Reading the interface of a minibinder for a DUF4219 protein

The starting design is a helical minibinder of 71 residues, modelled against a DUF4219 domain-containing protein from Amygdaloideae, possibly just one domain of it. All structures and outcomes here are computed predictions, not measurements, and real binding may differ.

Target sequence: MTDTVVPSLIVHKLLNQNNYEVWSSRVKTYLLAKDLWDIVEATTEPPKREDGEVEYKAWRKSNAEALHFIRISCGEDTFSFIRGTSTAKVAWDILAEKLKPAEASQATGTGMCTFALSI

Starting design: SMSKEEVIELARNQVDDVIEEFGLSKSDADKIYKYFDAMKAVYAANGSNKEFKKALADLLEIMDAIIEANQ

Predicted structure:
């Protein structure tokens, strides 16, 4: 938990309403390098304390590190969407839900591509 | 879970985007591509997951250093 410096690449493009695709790509790449992407992408439930104290605490540490990185990568307005979250996966999923455009990414139409992909 | 091939493609796109966004010189771009090529070489040599992640981290670190130096 000592890596509190935001990389210059991330600082130049903190998450906002217009840059989700580039932001998510950059943050994902950084999380991959730190061996933290699996906990953010998690398809299984987090370990529970009753399943094993050591495994649970290891998960908590990795989750806290990933969540911290996601939080410091957000612009001020977008941070408000995840202020109350305690799980990196939940934070990531909220940001995707709020900010990810349709798969056609930053389509030029006023939401038509987004609506078509959503429907 | 991403495959190493998918990670290499992600890294290539990011390198290209960074070079364009920050208008990096050919010299700086060549330095970044040297690190990217080193990462591909780890993959081609069947390097361990640890070696591959380190190569990715080194690539990210050199890009960050170059961006910071151009400010």
């Amino acid at each position: 938990m000592t890596d509190t410096v935001v990389p210059s690449l991330i600082v130049h493009k903190l998450l906002n309403q217009n840059n989700y695709e580039v932001w998510s790509s950059r943050v994902k790449t950084y999380l991959l390098a730190k061996d933290l992407w699996d906990i953010v992408e998690a398809t299984t439930e987090p370990p529970k304390r009753e399943d094993g104290e050591v495994e649970y605490k290891a998960w908590r540490k990795s989750n806290a590190e990933a969540l911290h990185f996601i939080r410091i990568s957000c612009g001020e307005d977008t941070f408000s969407f995840i202020r109350g979250t305690s799980t990196a996966k939940v934070a990531w999923d909220i940001l995707a839900e709020k900010l990810k455009p349709a798969e056609a990414s930053q389509a030029t139409g006023t939401g038509m591509c987004t609506f078509a992909l959503s429907i | 879970s991403m495959s190493k091939e998918e990670v290499i493609e992600l890294a290539r796109n990011q390198v290209d985007d960074v070079i364009e966004e920050f208008g990096l010189s050919k010299s700086d771009a060549d330095k970044i591509y040297k690190y990217f090529d080193a990462m591909k070489a780890v993959y081609a040599a069947n390097g361990s997951n640890k070696e591959f992640k380190k190569a990715l981290a080194d690539l990210l670190e050199i890009m960050d250093a170059i961006i910071e130096a151009n400010q």

The binder sits on the target through helices 1 and 3. Helix 1 runs past target S25, R26, K28 and T29 toward L9, H12 and K13. Helix 3 stretches from target D35, across L32, A33, T29 and Y30, to P7, S8 and L9. Each design below is compared with the incumbent, the best design so far, and every change is in the binder.

Design 1. Q: Binder F22, in helix 1, rests against target H12, and E68, in helix 3, grazes target S8. What does F22H/E68R do? A: It is predicted to impair binding greatly. H22 hardly reaches H12, and although R68 meets target L9, binder L10 and Q14 lose some contacts. The smaller, more polar ring may cover H12 less well, but the two changes cannot be separated.

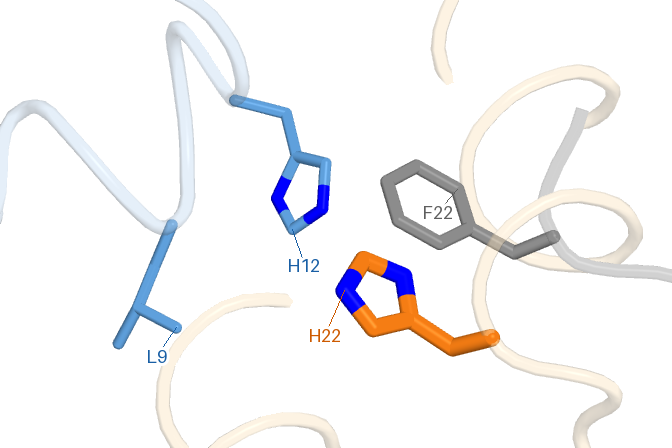
F22H beside target L9 and H12, with the old side chain gray, the new one orange and target residues blue. Throughout, dashed lines are the polar contacts of just the one model drawn; the description keeps to bonds found in a majority of the models.

Design 2. Q: In helix 3, binder L60 lies against target T29 and Y30, and I67 against target S8 and L9. How does L60M/I67N fare? A: It scores far below the incumbent. The model finds no reliable placement for it. A flexible methionine and a polar asparagine may both be poor substitutes for branched hydrocarbon side chains, and either could be responsible.

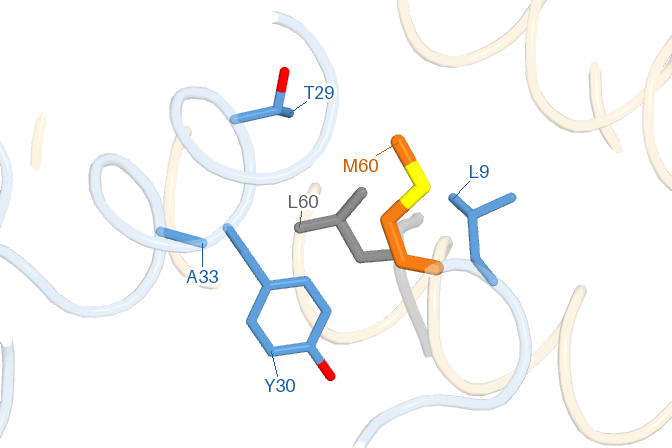
L60M near target L9, T29, Y30 and A33, overlaid on the earlier pose.

Design 3. Q: What if binder I67, against target S8 and L9, is shortened by I67V? A: This is a better predicted binder and becomes the incumbent. V67 keeps L9 and leaves S8. Binder Q14 gains a hydrogen bond to target R26, while L10, Q14 and L56 shed some packing. Valine stays hydrophobic with one carbon fewer, which may let the helices settle more comfortably.

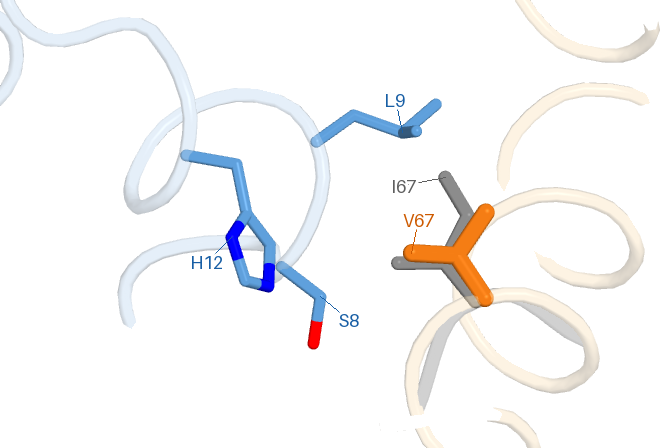
I67V with target S8, L9 and H12.

Design 4. Q: Binder L10, in helix 1, leans on target K28 and T29. What follows from L10F? A: Predicted binding is much impaired. F10 touches target S25 instead of either former partner. The rigid ring probably cannot occupy the space that leucine fills.

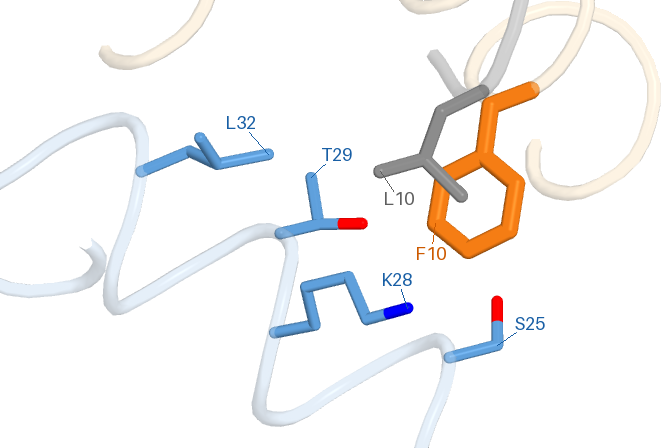
L10F with target S25, K28, T29 and L32.

Design 5. Q: Binder K53, in helix 3, forms a salt bridge with target D35, and L60 contacts target T29 and Y30. Where does K53R/L60H rank? A: Far below the incumbent. Its position on the target is too uncertain to read contacts from. Arginine keeps the positive charge, so polar histidine in a hydrophobic contact is the likelier problem, though this pair cannot establish that.

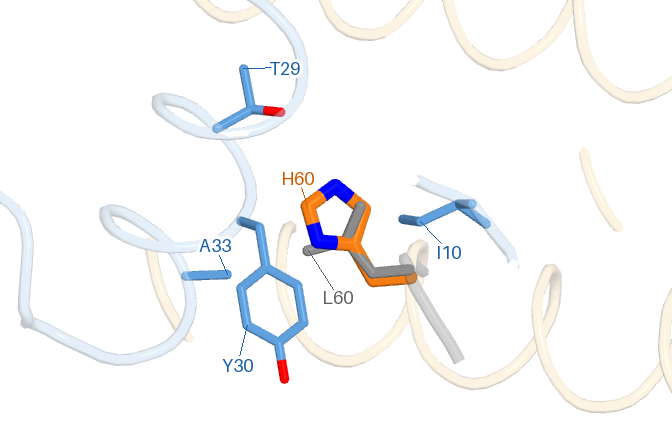
L60H with target I10, T29, Y30 and A33.

Design 6. Q: Binder D64, in helix 3, nestles against target P7 and S8, hydrogen bonding to the backbone of S8 and L9 and to Y30. What is the effect of D64E? A: The design is a much poorer predicted binder. E64 keeps the backbone bonds and adds one to S8, but the Y30 bond disappears, as does the bond from binder Q14 to target R26. The extra methylene may disturb the spacing despite the unchanged charge.

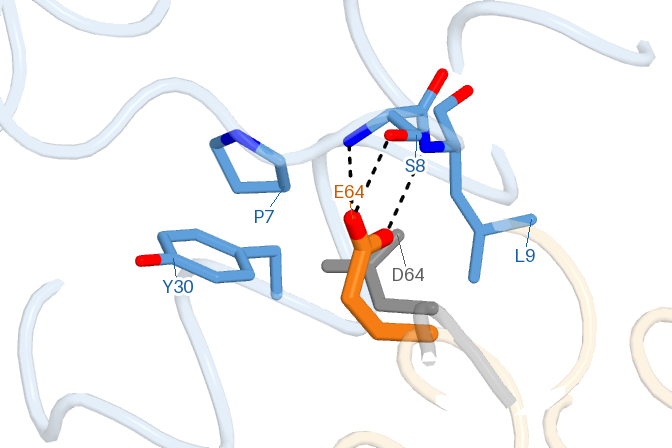
D64E with target P7, S8, L9 and Y30.

Design 7. Q: Binder E68 skims target S8, and Q71, at the chain's end, rests on target H12. How does E68I/Q71Y compare? A: It is predicted to impair binding sharply. I68 sits against S8, but Y71 finds no lasting partner, and binder Q14 hydrogen bonds to target T29 instead of R26. Greater hydrophobicity may offer little at this polar edge, though neither change is tested alone.

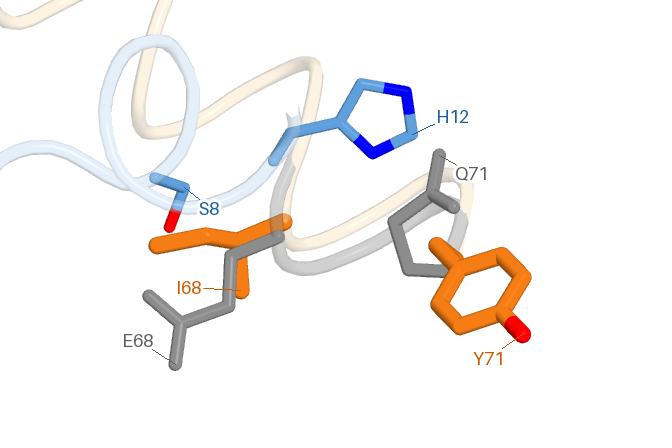
Q71Y and E68I with target S8 and H12.

Design 8. Q: What does D64S do, given the hydrogen bonds from binder D64 to target Y30 and the S8 and L9 backbone? A: The design falls far below the incumbent. S64 only brushes P7, S8 and L9, and those bonds are gone. Serine is probably too short, and it lacks the carboxylate that accepts bonds from neighboring backbone NH groups.

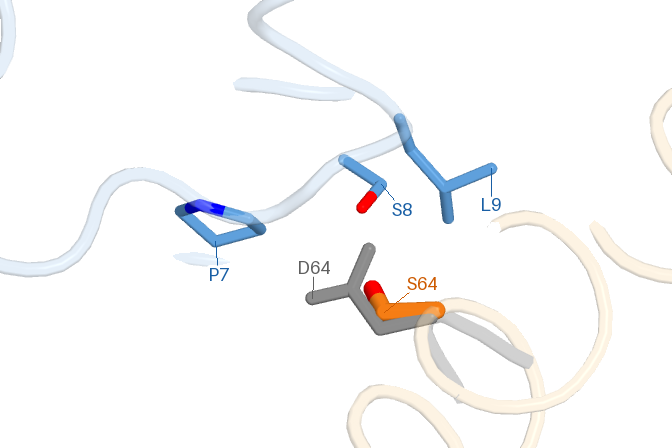
D64S with target P7, S8 and L9, the old binder overlaid on the new pose.

Design 9. Q: In helix 3, binder L56 covers target L32 and A33, while L60 covers T29 and Y30. What happens with L56E/L60E? A: Predicted binding suffers heavily. No dependable complex emerges. Burying carboxylates against this largely nonpolar patch would strip them of water with little compensation, a plausible cost at either position.

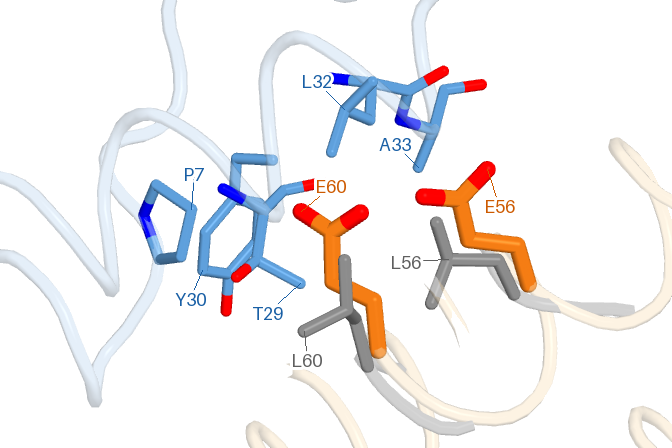
L56E and L60E near target P7, T29, Y30, L32 and A33, overlaid on the earlier pose.

Design 10. Q: How does D64Y fare, putting a ring where binder D64 bonds to target S8, L9 and Y30? A: It scores far below the incumbent. Y64 lies against target L9 and I10 without those hydrogen bonds, and binder L10 loses target K28 and T29. With glutamate and serine also scoring poorly, the site appears to need both the length and the charge of aspartate.

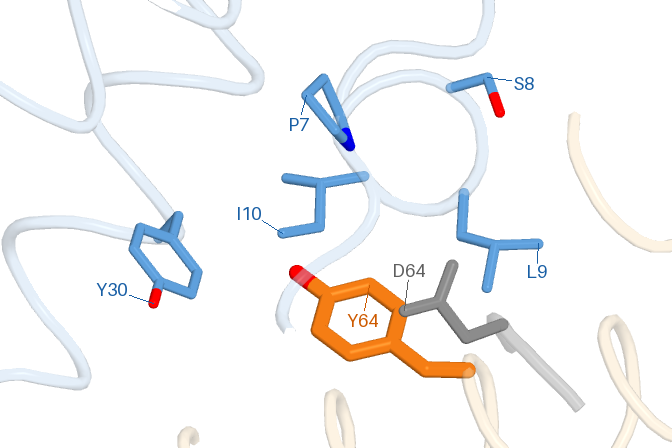
D64Y with target P7, S8, L9, I10 and Y30.

Design 11. Q: Binder E21, in helix 1, makes salt bridges with target K13 and R26. What comes of E21I? A: A far poorer predicted binder. The model cannot settle on how it docks. Isoleucine offers these positive side chains no countercharge, which likely removes an anchor for helix 1.

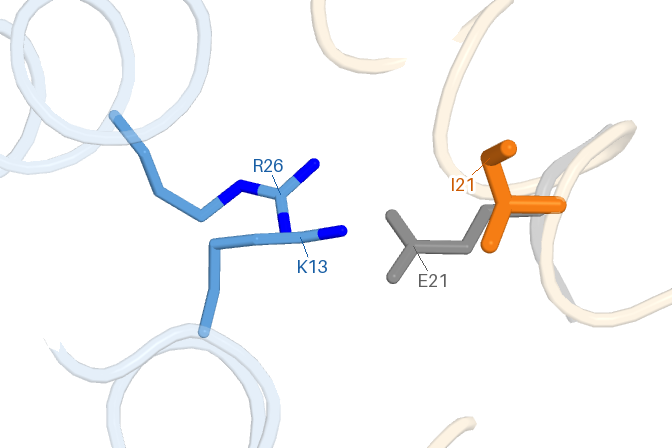
E21I near target K13 and R26, overlaid on the earlier pose.

Design 12. Q: Binder V18, in helix 1, touches target L9. What does V18Q do? A: It is predicted to impair binding severely. The resulting arrangement is too uncertain to interpret. A longer, polar side chain is presumably a poor partner for a leucine that compact valine can shield.

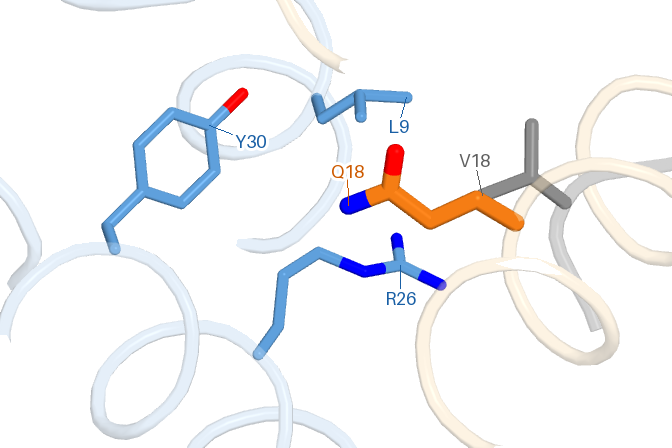
V18Q near target L9, R26 and Y30, overlaid on the earlier pose.

Design 13. Q: Binder L56 sits on target L32 and A33, and E68 just reaches target S8. How does L56T/E68L rank? A: It lands far below the incumbent. There is no trustworthy docked structure. Short, polar threonine may leave L32 and A33 poorly covered, but a cost from L68 cannot be excluded.

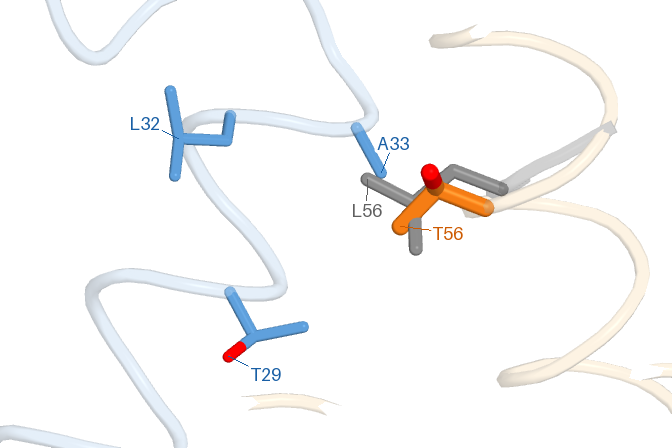
L56T with target T29, L32 and A33.

Design 14. Q: With binder L60 against target T29 and Y30, and E68 grazing target S8, what is the effect of L60F/E68Q? A: It is predicted to improve binding, and both changes join V67 in the new incumbent. F60 keeps T29 and Y30 and also reaches A33, while Q68 only skims target V6 and S8. Binder Q14 gains a hydrogen bond to target S25 and M2 meets target K28, though S1, V7 and L10 lose contacts. The larger nonpolar ring plausibly fills the patch better, but removing the charge at 68 may also matter.

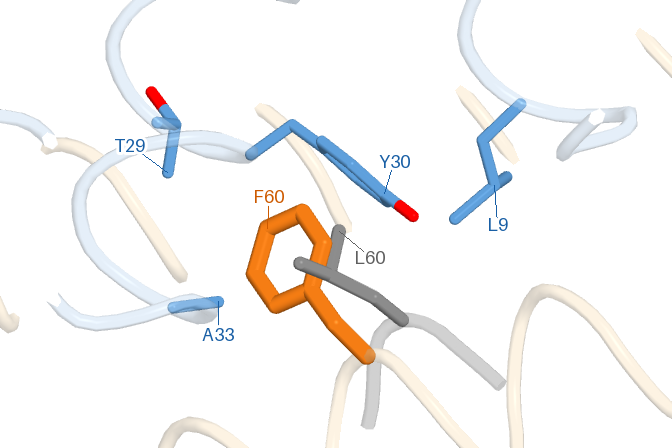
L60F with target L9, T29, Y30 and A33.

Design 15. Q: Binder K53 pairs with target D35. How does K53F compare? A: It is a much poorer predicted binder. F53 turns to target L32 and A33 and the salt bridge is lost, while binder L56 loses its contact with L32. New hydrophobic contact apparently does not replace the charge pair, and the ring may crowd L56.

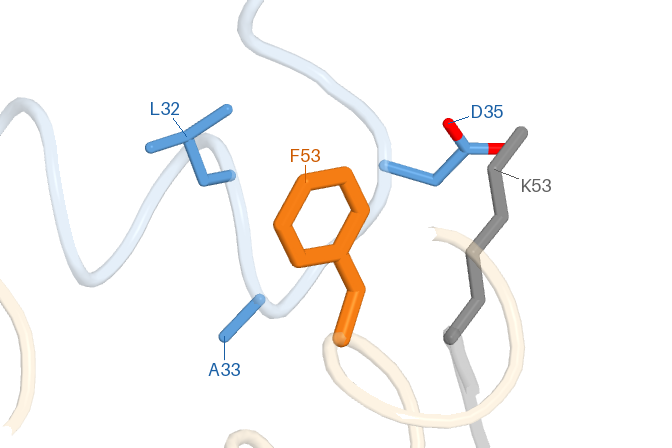
K53F with target L32, A33 and D35.

Design 16. Q: Binder E21 lies against target H12 and K13 and forms a salt bridge with R26, while F60 spans target T29, Y30 and A33. What follows from E21K/F60I? A: The score drops far below the incumbent's. The model gives no convincing placement. Lysine would face like charges, consistent with the need for an acid suggested by E21I, but the smaller I60 may contribute too.

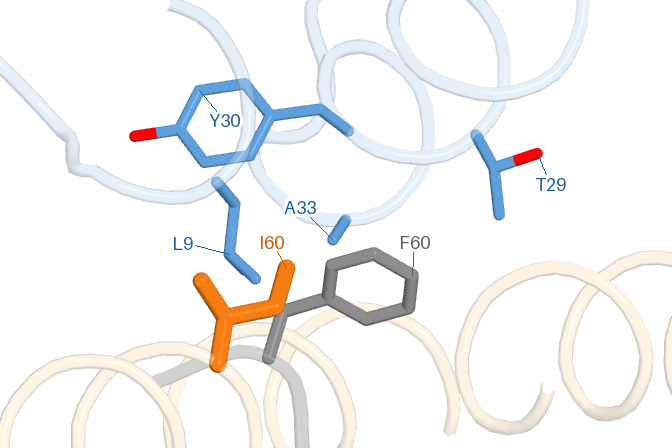
F60I near target L9, T29, Y30 and A33, overlaid on the earlier pose.

Design 17. Q: What does K53R do alone, where binder K53 forms its salt bridge with target D35? A: It scores below the incumbent. R53 retains the bridge, and contacts are even gained, from binder S1 to target E41 and from F60 to target L9. The contacts do not explain the decline. It is milder than with K53F, which fits a benefit from keeping the charge.

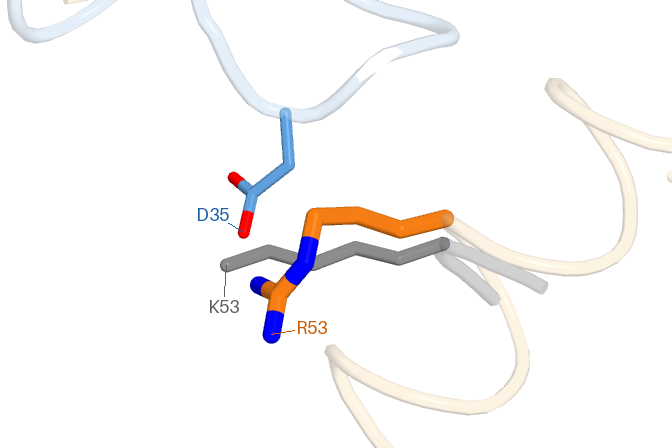
K53R with target D35.

Design 18. Q: Binder F60 contacts target T29, Y30 and A33, and Q71 now hydrogen bonds to target S8. How does F60L/Q71H fare? A: Predicted binding is greatly impaired. L60 does not reach A33, H71 has no stable partner, and binder Q14 trades its bonds to target S25 and R26 for one to T29. This fits a useful role for F60, although the change at 71 could also account for the drop.

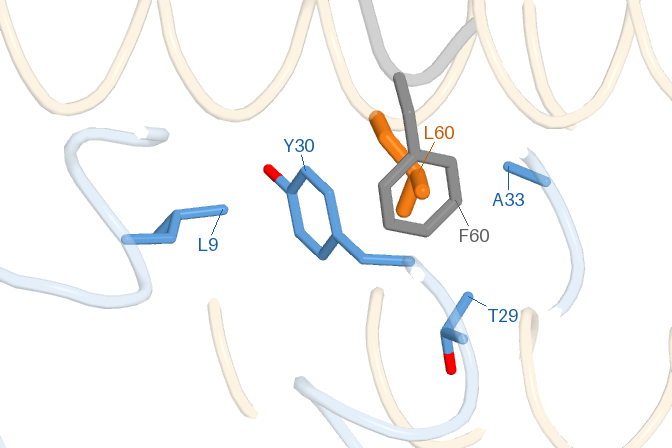
F60L with target L9, T29, Y30 and A33.

Design 19. Q: Binder A57, in helix 3, lightly touches target A33, and Q71 bonds to target S8. What is the result of A57Y/Q71L? A: The design is a poorer predicted binder. Y57 reaches target K34, while L71 merely brushes S8 and has no side-chain group for hydrogen bonding. Losing that bond may outweigh the new contact, or the tyrosine may itself fit poorly.

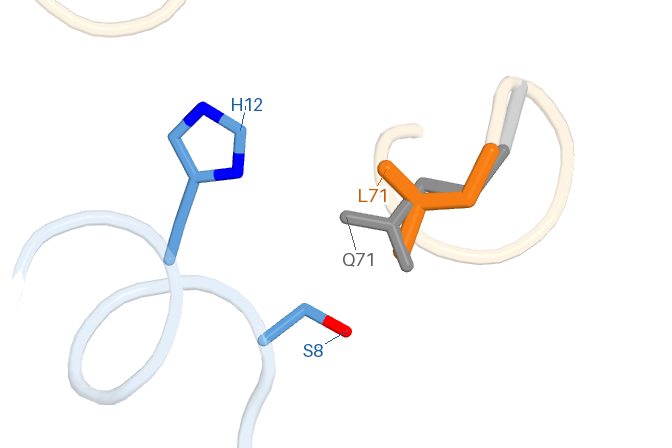
Q71L with target S8 and H12.

The best design overall is design 14, which carries L60F/I67V/E68Q. It scores far above the starting design, and its interface is predicted with confidence.

Final design: SMSKEEVIELARNQVDDVIEEFGLSKSDADKIYKYFDAMKAVYAANGSNKEFKKALADLFEIMDAIVQANQ

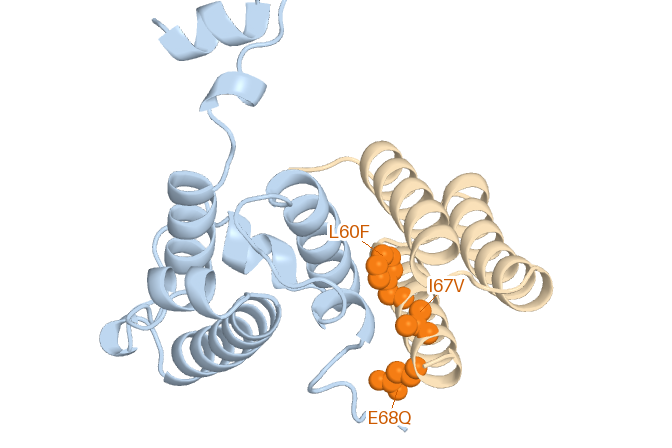
The final complex, with the target pale blue, the binder pale orange and side chains that differ from the start as orange spheres.

For this target, the predictions favor a hydrophobic center flanked by well-matched polar groups. Binder L56 and F60 cover target T29, Y30, L32 and A33, and V18 and M63 flank target L9. Position 18 suits a compact nonpolar residue, and 67 does better with valine than isoleucine. Phenylalanine is in the best design at 60, though its benefit is never separated from other changes.

Around that center, the predictions favor aspartate at binder 64 for the backbone of target S8 and L9, glutamate at 21 beside target K13 and R26, and lysine at 53 for target D35. Binder Q14 bonds to target S25 and R26, F22 rests on H12 and Q71 bonds to S8, though none of these is changed on its own.

The predictions argue against polar or charged residues in the hydrophobic center, removing the charges at 21 and 53, and placing phenylalanine at 10 or tyrosine at 64. Even D64E and K53R lower predicted binding, so side-chain length and shape appear to matter alongside charge.